# A nanobody interface on a ketosteroid isomerase-like protein

The target was a ketosteroid isomerase-like protein from Mucilaginibacter. The site comprised its N-terminal helices and neighbouring loops and strands, and the binder was a 126-residue nanobody.

Target sequence: MTNKEIIAQVIEAFDNSDGATITSHMTDDVEWHMLGDQVYSGIETVKKFFNDNQDMKVTSSLKNHIIADGDTIVVNGEITCTISNGDLCNMYYCDIYELENFRIKKLTSYIVDKKG

Starting nanobody: DVQLVESGGGLVQAGGSLRLSCAASGFTFSDDSMYWGRQAPGKGREWVSGISDDGGNTAYASSVKGRFTISRDNAKNTLYLQMNNLKPEDTALYYCVKFVFEYTGGDLPTVKETYWGQGTQVTVSS

Predicted complex (target, then binder):
């Protein structure tokens, strides 16, 4: 069991829109920094985010680069999702995972809308 | 044909203890990390705990750390979860889990396949 294997499970959970699995891998004091938008501080706030966005479903995910060094894992790529009203989201992303004792302590997300 | 068979669930009062077992067959148990997951009524599945192939590394979800202990007996192909000081929020179907990872030249593996047991029900009354 390695940090790489833990993050592989979390990435699959993101691709499946599985907020319960994602949050079970986070510390109680986790911070999710969606840069240019907001910071979600604490596990209950992150859980609320997934609960409020249950209608967002990933339909396509491409991982362009994956880099792992110790307790830091970086994944960048492209994602398509749908919302319940039929709208699509198309984004480039870069996610930086920082782990403590095999759990996510901090997630930093750079998200760039392709609609531009 | 991978098989994972959980046992040891039941009804227990808050503050009580249970020990879950998972009998594994159809693969080399001692080569794999093993995990416990659970699914509470009306909720998604969540990760509970993991243990490395040799038992040297363990990890726990924050909600169970300090109360639950994962262990394994590689000679018996059996995974265990000792659950102490049980709370009503621990009520769930508990699953033994094995992942198959694929290493395709990147720094990170991907999950190729996931095997779940049938689960054993734990019900904690107040």
């Amino acid at each position: 069991m390695t940090n790489k294997e833990i993050i592989a499970q979390v990435i699959e959970a993101f691709d499946n829109s599985d907020g319960a699995t994602i949050t079970s891998h986070m510390t109680d004091d986790v911070e999710w920094h969606m840069l240019g938008d907001q910071v979600y501080s604490g596990i209950e706030t992150v859980k609320k985010f997934f609960n409020d966005n249950q209608d967002m479903k990933v339909t396509s995910s491409l991982k362009n680069h994956i880099i792992a060094d110790g307790d830091t894992i970086v994944v960048n790529g492209e994602i398509t999702c749908t919302i319940s009203n039929g709208d699509l989201c198309n984004m480039y992303y870069c996610d930086i995972y920082e782990l403590e004792n095999f759990r996510i302590k901090k997630l930093t997300s750079y998200i760039v809308d392709k609609k531009g | 044909d991978v098989q994972l068979v959980e046992s040891g669930g039941g009804l227990v009062q808050a503050g009580g203890s249970l020990r879950l077992s998972c009998a594994a067959s159809g693969f080399t148990f001692s080569d794999d990390s093993m995990y416990w997951g659970r699914q509470a009524p009306g909720k998604g599945r969540e990760w509970v705990s993991g243990i490395s192939d040799d038992g040297g590394n363990t990890a726990y979800a924050s909600s169970v750390k300090g109360r639950f202990t994962i262990s394994r007996d590689n000679a018996k192909n059996t995974l265990y979860l000792q659950m102490n000081n049980l709370k009503p929020e621990d009520t769930a179907l508990y699953y033994c889990v094995k992942f198959v990872f694929e290493y395709t030249g990147g720094d990170l593996p991907t999950v190729k396949e996931t095997y779940w047991g049938q689960g054993t029900q734990v019900t904690v009354s107040s």

CDR1 and CDR2 surrounded target M1, while CDR3 lay along the helix bearing target K4, E5, A8, Q9 and E12. Framework residues R45 and W47 hydrogen-bonded through their backbones to target T21 and S24, respectively.

All structures and binding outcomes here were predicted, not measured. Numbering runs sequentially along each chain rather than by an antibody scheme. Each design introduced substitutions into the parent sequence, meaning the best nanobody up to that point.

## Around the target's N-terminus and first helix

The first design, Y103E, replaced a CDR3 tyrosine that hydrogen-bonded to target E5. Predicted affinity fell sharply, and the nanobody could not be placed reliably. A carboxylate beside the target's glutamate probably introduced repulsion.

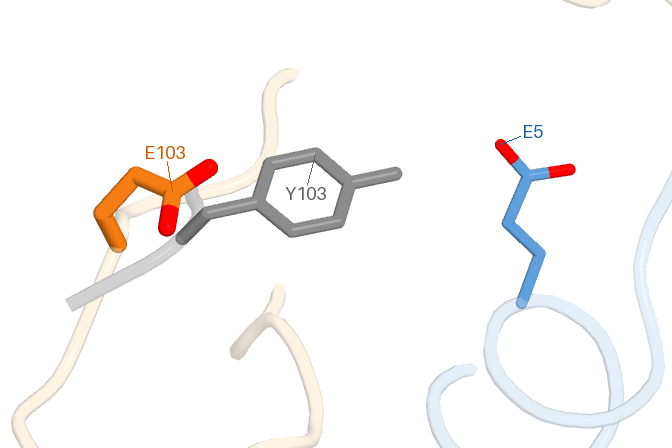
Y103E beside target E5, with the old side chain in gray, the new one in orange and the target residue in blue. Dashes in these pictures mark polar contacts in a single prediction; a bond that most other predictions lack is treated as absent in the text.

S33G+T58L altered a CDR1 serine that lay against target M1 and hydrogen-bonded to its backbone, and a CDR2 threonine that grazed target M1 and F102. The pair was predicted to be strongly deleterious, leaving no dependable binding geometry. Loss of the serine hydroxyl was a plausible cause, though neither substitution was tested alone.

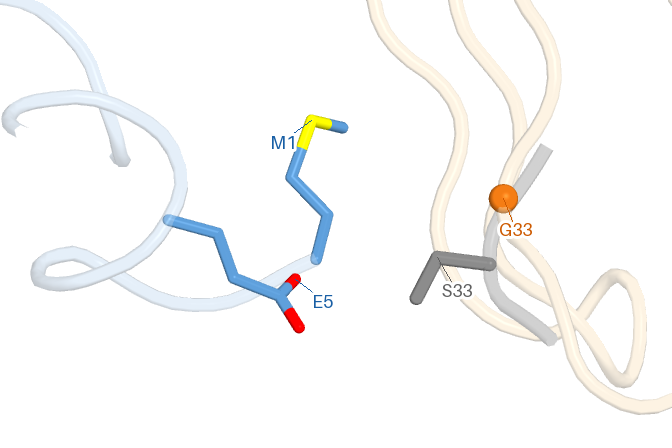
S33G with target M1 and E5.

In N57T+V111I, the CDR2 asparagine had rested on target F102, and the CDR3 valine on target A8, Q9 and E12. This design ranked higher and became the parent sequence. Binder T57 retained target F102 and binder I111 covered target Q9 and E12, while binder Y35 and F101 lost contact with Q9 in this model. The contacts offered no clear explanation for the gain.

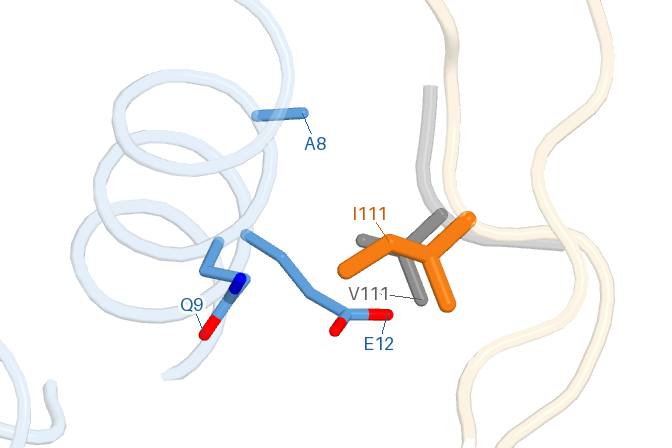
V111I with target A8, Q9 and E12.

G50Y+P109W put aromatic rings in place of a CDR2 glycine at the edge of target M1 and a CDR3 proline lying on target K4 and E5. The modelled interface deteriorated. Binder Y50 met target M1 and hydrogen-bonded to E5, and binder W109 met target K4 and formed a backbone hydrogen bond with I66. The nanobody shifted, however, perhaps to accommodate the rings, and lost the bonds from binder S33 to target M1 and between the backbones of binder R45 and target T21.

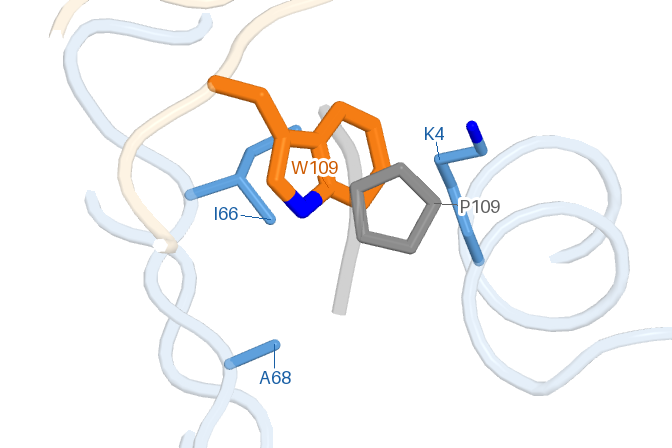
P109W with target K4, I66 and A68, the old binder superimposed on the new pose.

I51V+S52R changed adjacent CDR2 residues, each in marginal contact with target M1. The design ranked far lower and had no well-defined placement. Arginine may have been too bulky here, but such sparse contacts could not establish the cause.

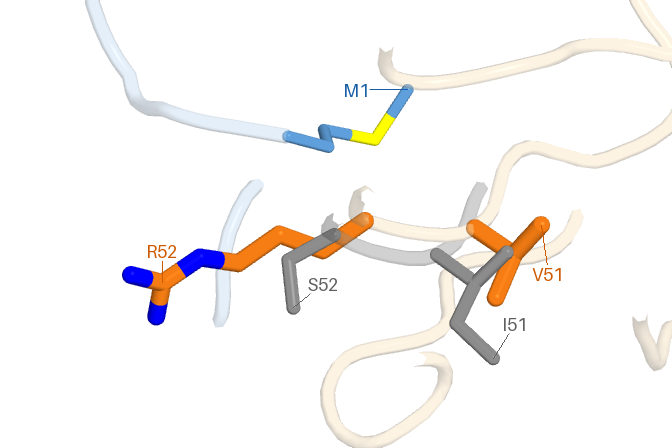
I51V+S52R near target M1.

T58V+F99G removed the hydroxyl of the threonine bordering target M1 and F102, together with a CDR3 ring that rested on target Q9. The combination was expected to reduce affinity greatly, and no trustworthy complex emerged. Glycine at position 99 might have cost both packing and loop rigidity, although T58V could also have contributed.

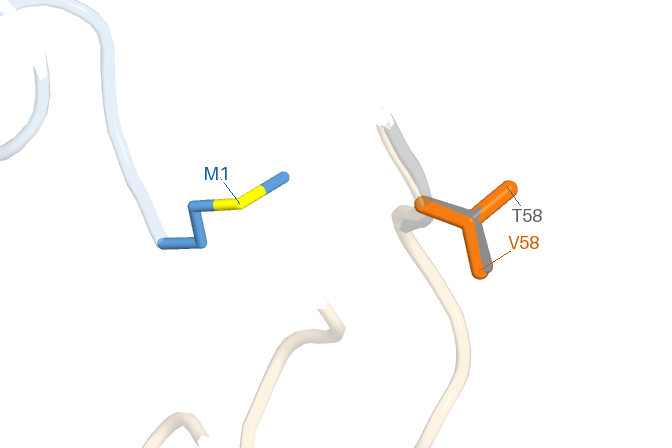
T58V near target M1, with the variant superimposed on the earlier design's pose.

## The middle of CDR3

T104I+G106D involved two CDR3 residues with no persistent target contact. Predicted affinity rose, and both substitutions entered the parent sequence. Binder I104 still lacked a steady partner, whereas the backbone of D106 hydrogen-bonded to target K4. Binder D107 lost contacts with target I67 and A68, as did binder L108 with target K4. The loop may have adopted a more favorable shape, but the two substitutions' effects could not be separated.

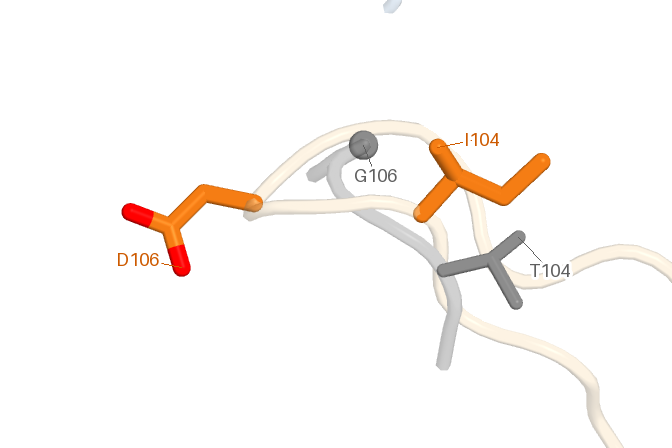
T104I+G106D in the nanobody, with no target residue close enough to be drawn.

## Binder positions 35 and 50

Y35N+G50I replaced the glycine near target M1 and a CDR1 tyrosine that, in the current parent sequence, touched target M1 and Q9 and hydrogen-bonded to the latter. The modelled interface deteriorated severely. Binder I50 reached target M1, but N35 scarcely met target Q9, and binder S33 and A59 lost their hold on M1. New contacts, including a salt bridge from binder D107 to target K4, apparently did not compensate.

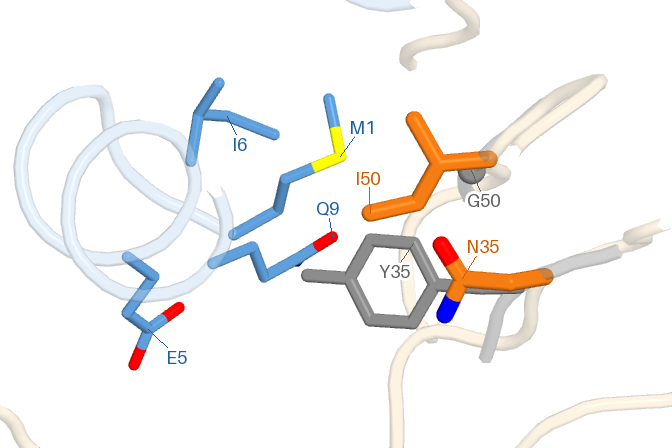
Y35N+G50I with target M1, E5, I6 and Q9.

Y35L changed only the tyrosine spanning target M1 and Q9. It was predicted to be highly deleterious, with no reliable bound arrangement. Leucine is hydrophobic but shorter and without a hydroxyl, so it probably could not bridge the two residues.

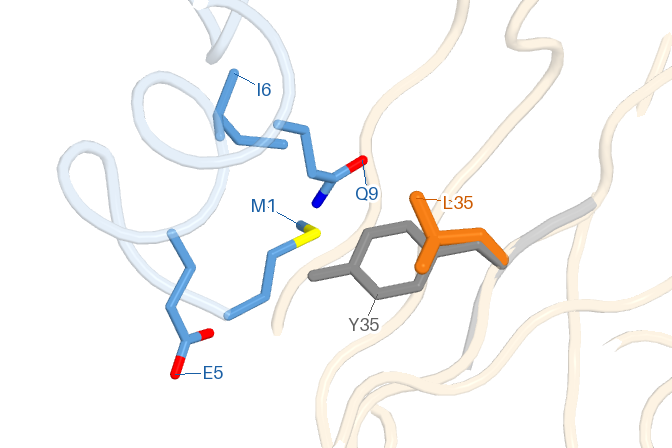
Y35L with target M1, E5, I6 and Q9, the variant superimposed on the earlier design's pose.

G50V added a branched side chain where glycine had only brushed target M1. Predicted affinity dropped steeply, and the nanobody's position became uncertain. This suggested that a side chain here crowded the surroundings of target M1, consistent with the earlier tyrosine and isoleucine designs.

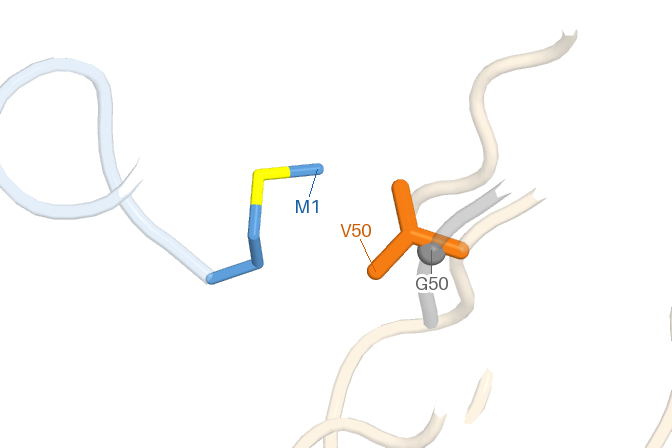
G50V beside target M1.

## CDR3 between helix and strand

F101Y+I111V added a hydroxyl to the ring lying on target E5 and shortened the isoleucine touching target Q9 and E12. The pair was predicted to be neutral and was not carried forward. Binder Y101 contacted target E5 and A8 and hydrogen-bonded to Q9, while the restored V111 touched target A8, Q9 and E12. The new bond may merely have repaid the cost of displacing water, or the substitutions may have offset each other.

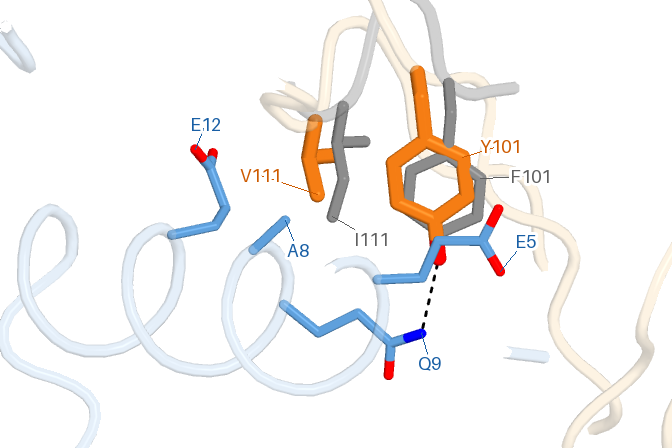
F101Y+I111V with target E5, A8, Q9 and E12.

L108F exchanged a CDR3 leucine resting on target I66 for phenylalanine. It was expected to enhance affinity and joined the parent sequence. The ring kept target I66 and also reached I11 and K63, probably filling the nonpolar space between helix and strand more completely. Binder Y103 lost its hydrogen bond to target E5, suggesting that this bond was dispensable.

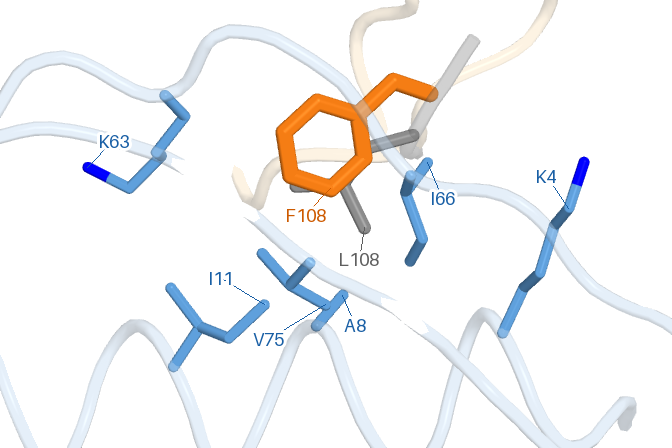
L108F among target K4, A8, I11, K63, I66 and V75.

## The surroundings of target M1 and binder position 108

G50L+A59V enlarged two CDR2 residues, the glycine skirting target M1 and an alanine seated against target M1 and F102. The design ranked much lower. Binder L50 contacted target M1, while V59 traded that residue for target R103 and kept F102. Binder Y35 also left target M1, and binder S62 lost its hydrogen bond to target R103. Crowding again seemed likely, from either substitution or both.

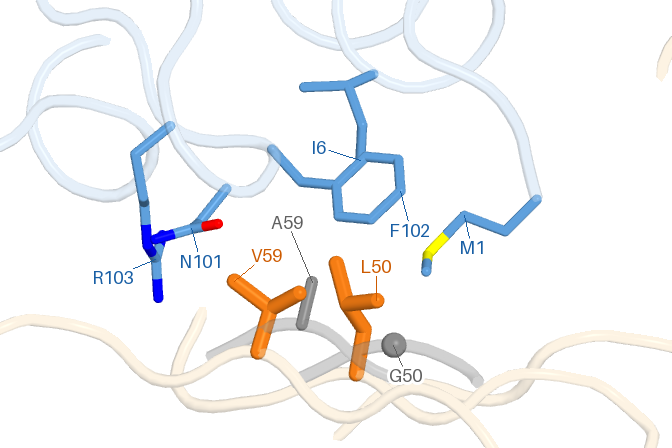
G50L+A59V with target M1, I6, N101, F102 and R103.

Y35I+T110L replaced the tyrosine bridging target M1 and Q9 and a CDR3 threonine that grazed target K63. A large fall in predicted affinity followed. Binder L110 settled against target K63 and I66, and binder F108 gained contacts, but I35 no longer reached target Q9, and binder S33 and A59 lost packing against M1. Given the Y35L result, removal of the tyrosine was the likelier cause.

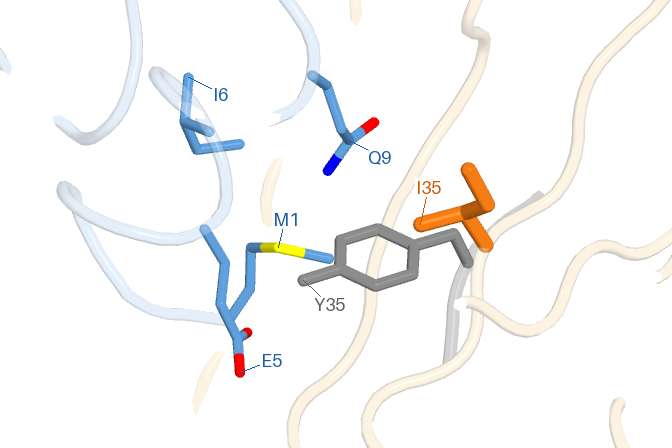
Y35I with target M1, E5, I6 and Q9.

P109Y substituted the CDR3 proline, which by then lay against target K4 and A8. It was expected to reduce affinity substantially, and no credible binding mode was found. Proline's compact ring and restricted backbone may have held the loop against the helix in a way tyrosine could not.

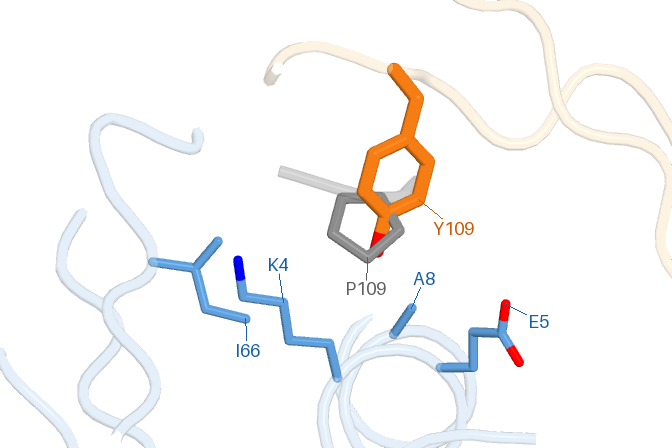
P109Y with target K4, E5, A8 and I66, the variant superimposed on the earlier design's pose.

S52P+P109G introduced proline at a CDR2 position on the fringe of target M1 and removed the one touching target K4 and A8. The design ranked far lower, with its placement unresolved. A stiffer CDR2, a looser CDR3 or both could have been responsible.

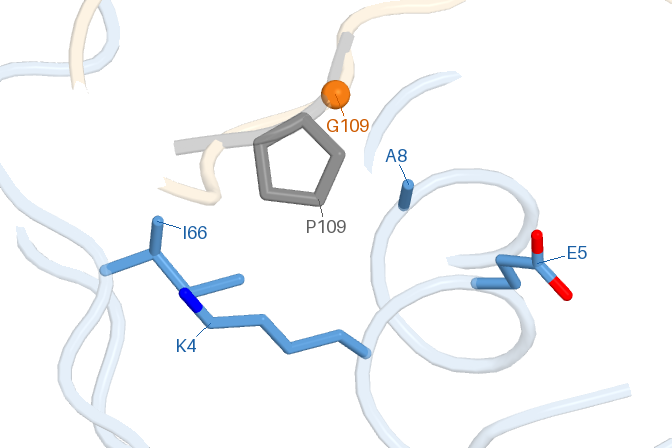
P109G with target K4, E5, A8 and I66.

## The interface as a whole

The best design carried N57T+T104I+G106D+L108F+V111I. It ranked far higher than the starting nanobody, and its interface was predicted with confidence.

Final nanobody: DVQLVESGGGLVQAGGSLRLSCAASGFTFSDDSMYWGRQAPGKGREWVSGISDDGGTTAYASSVKGRFTISRDNAKNTLYLQMNNLKPEDTALYYCVKFVFEYIGDDFPTIKETYWGQGTQVTVSS

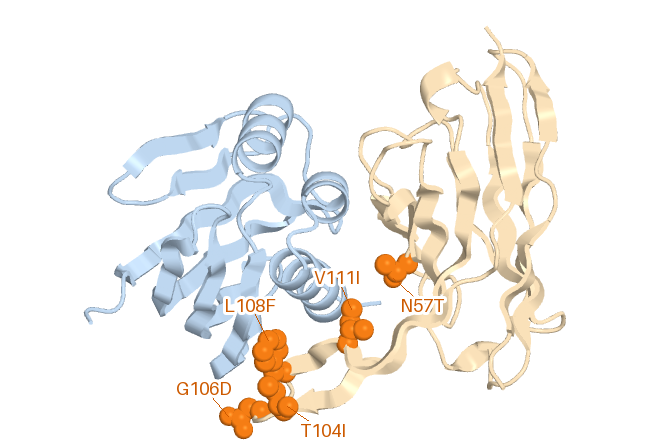
The final complex, with the target in pale blue, the binder in pale orange and side chains that differ from the start as orange spheres.

The predictions favored a close fit around target M1, built from tyrosine at binder position 35, which also reached target Q9, and glycine at 50. Serine at 33, alanine at 59 and phenylalanine at 99 appeared worth keeping, although that evidence came only from paired substitutions. Framework R45 and W47, never varied, supplied backbone hydrogen bonds to target T21 and S24.

In CDR3, the models preferred phenylalanine at 108, against target I11, K63 and I66, followed by proline at 109, against target K4 and A8. Binder T57 with I111, and I104 with D106, were favored as pairs. The predictions argued against glutamate at binder position 103 near target E5, shorter side chains at 35, added bulk at 50 and replacement of the proline at 109.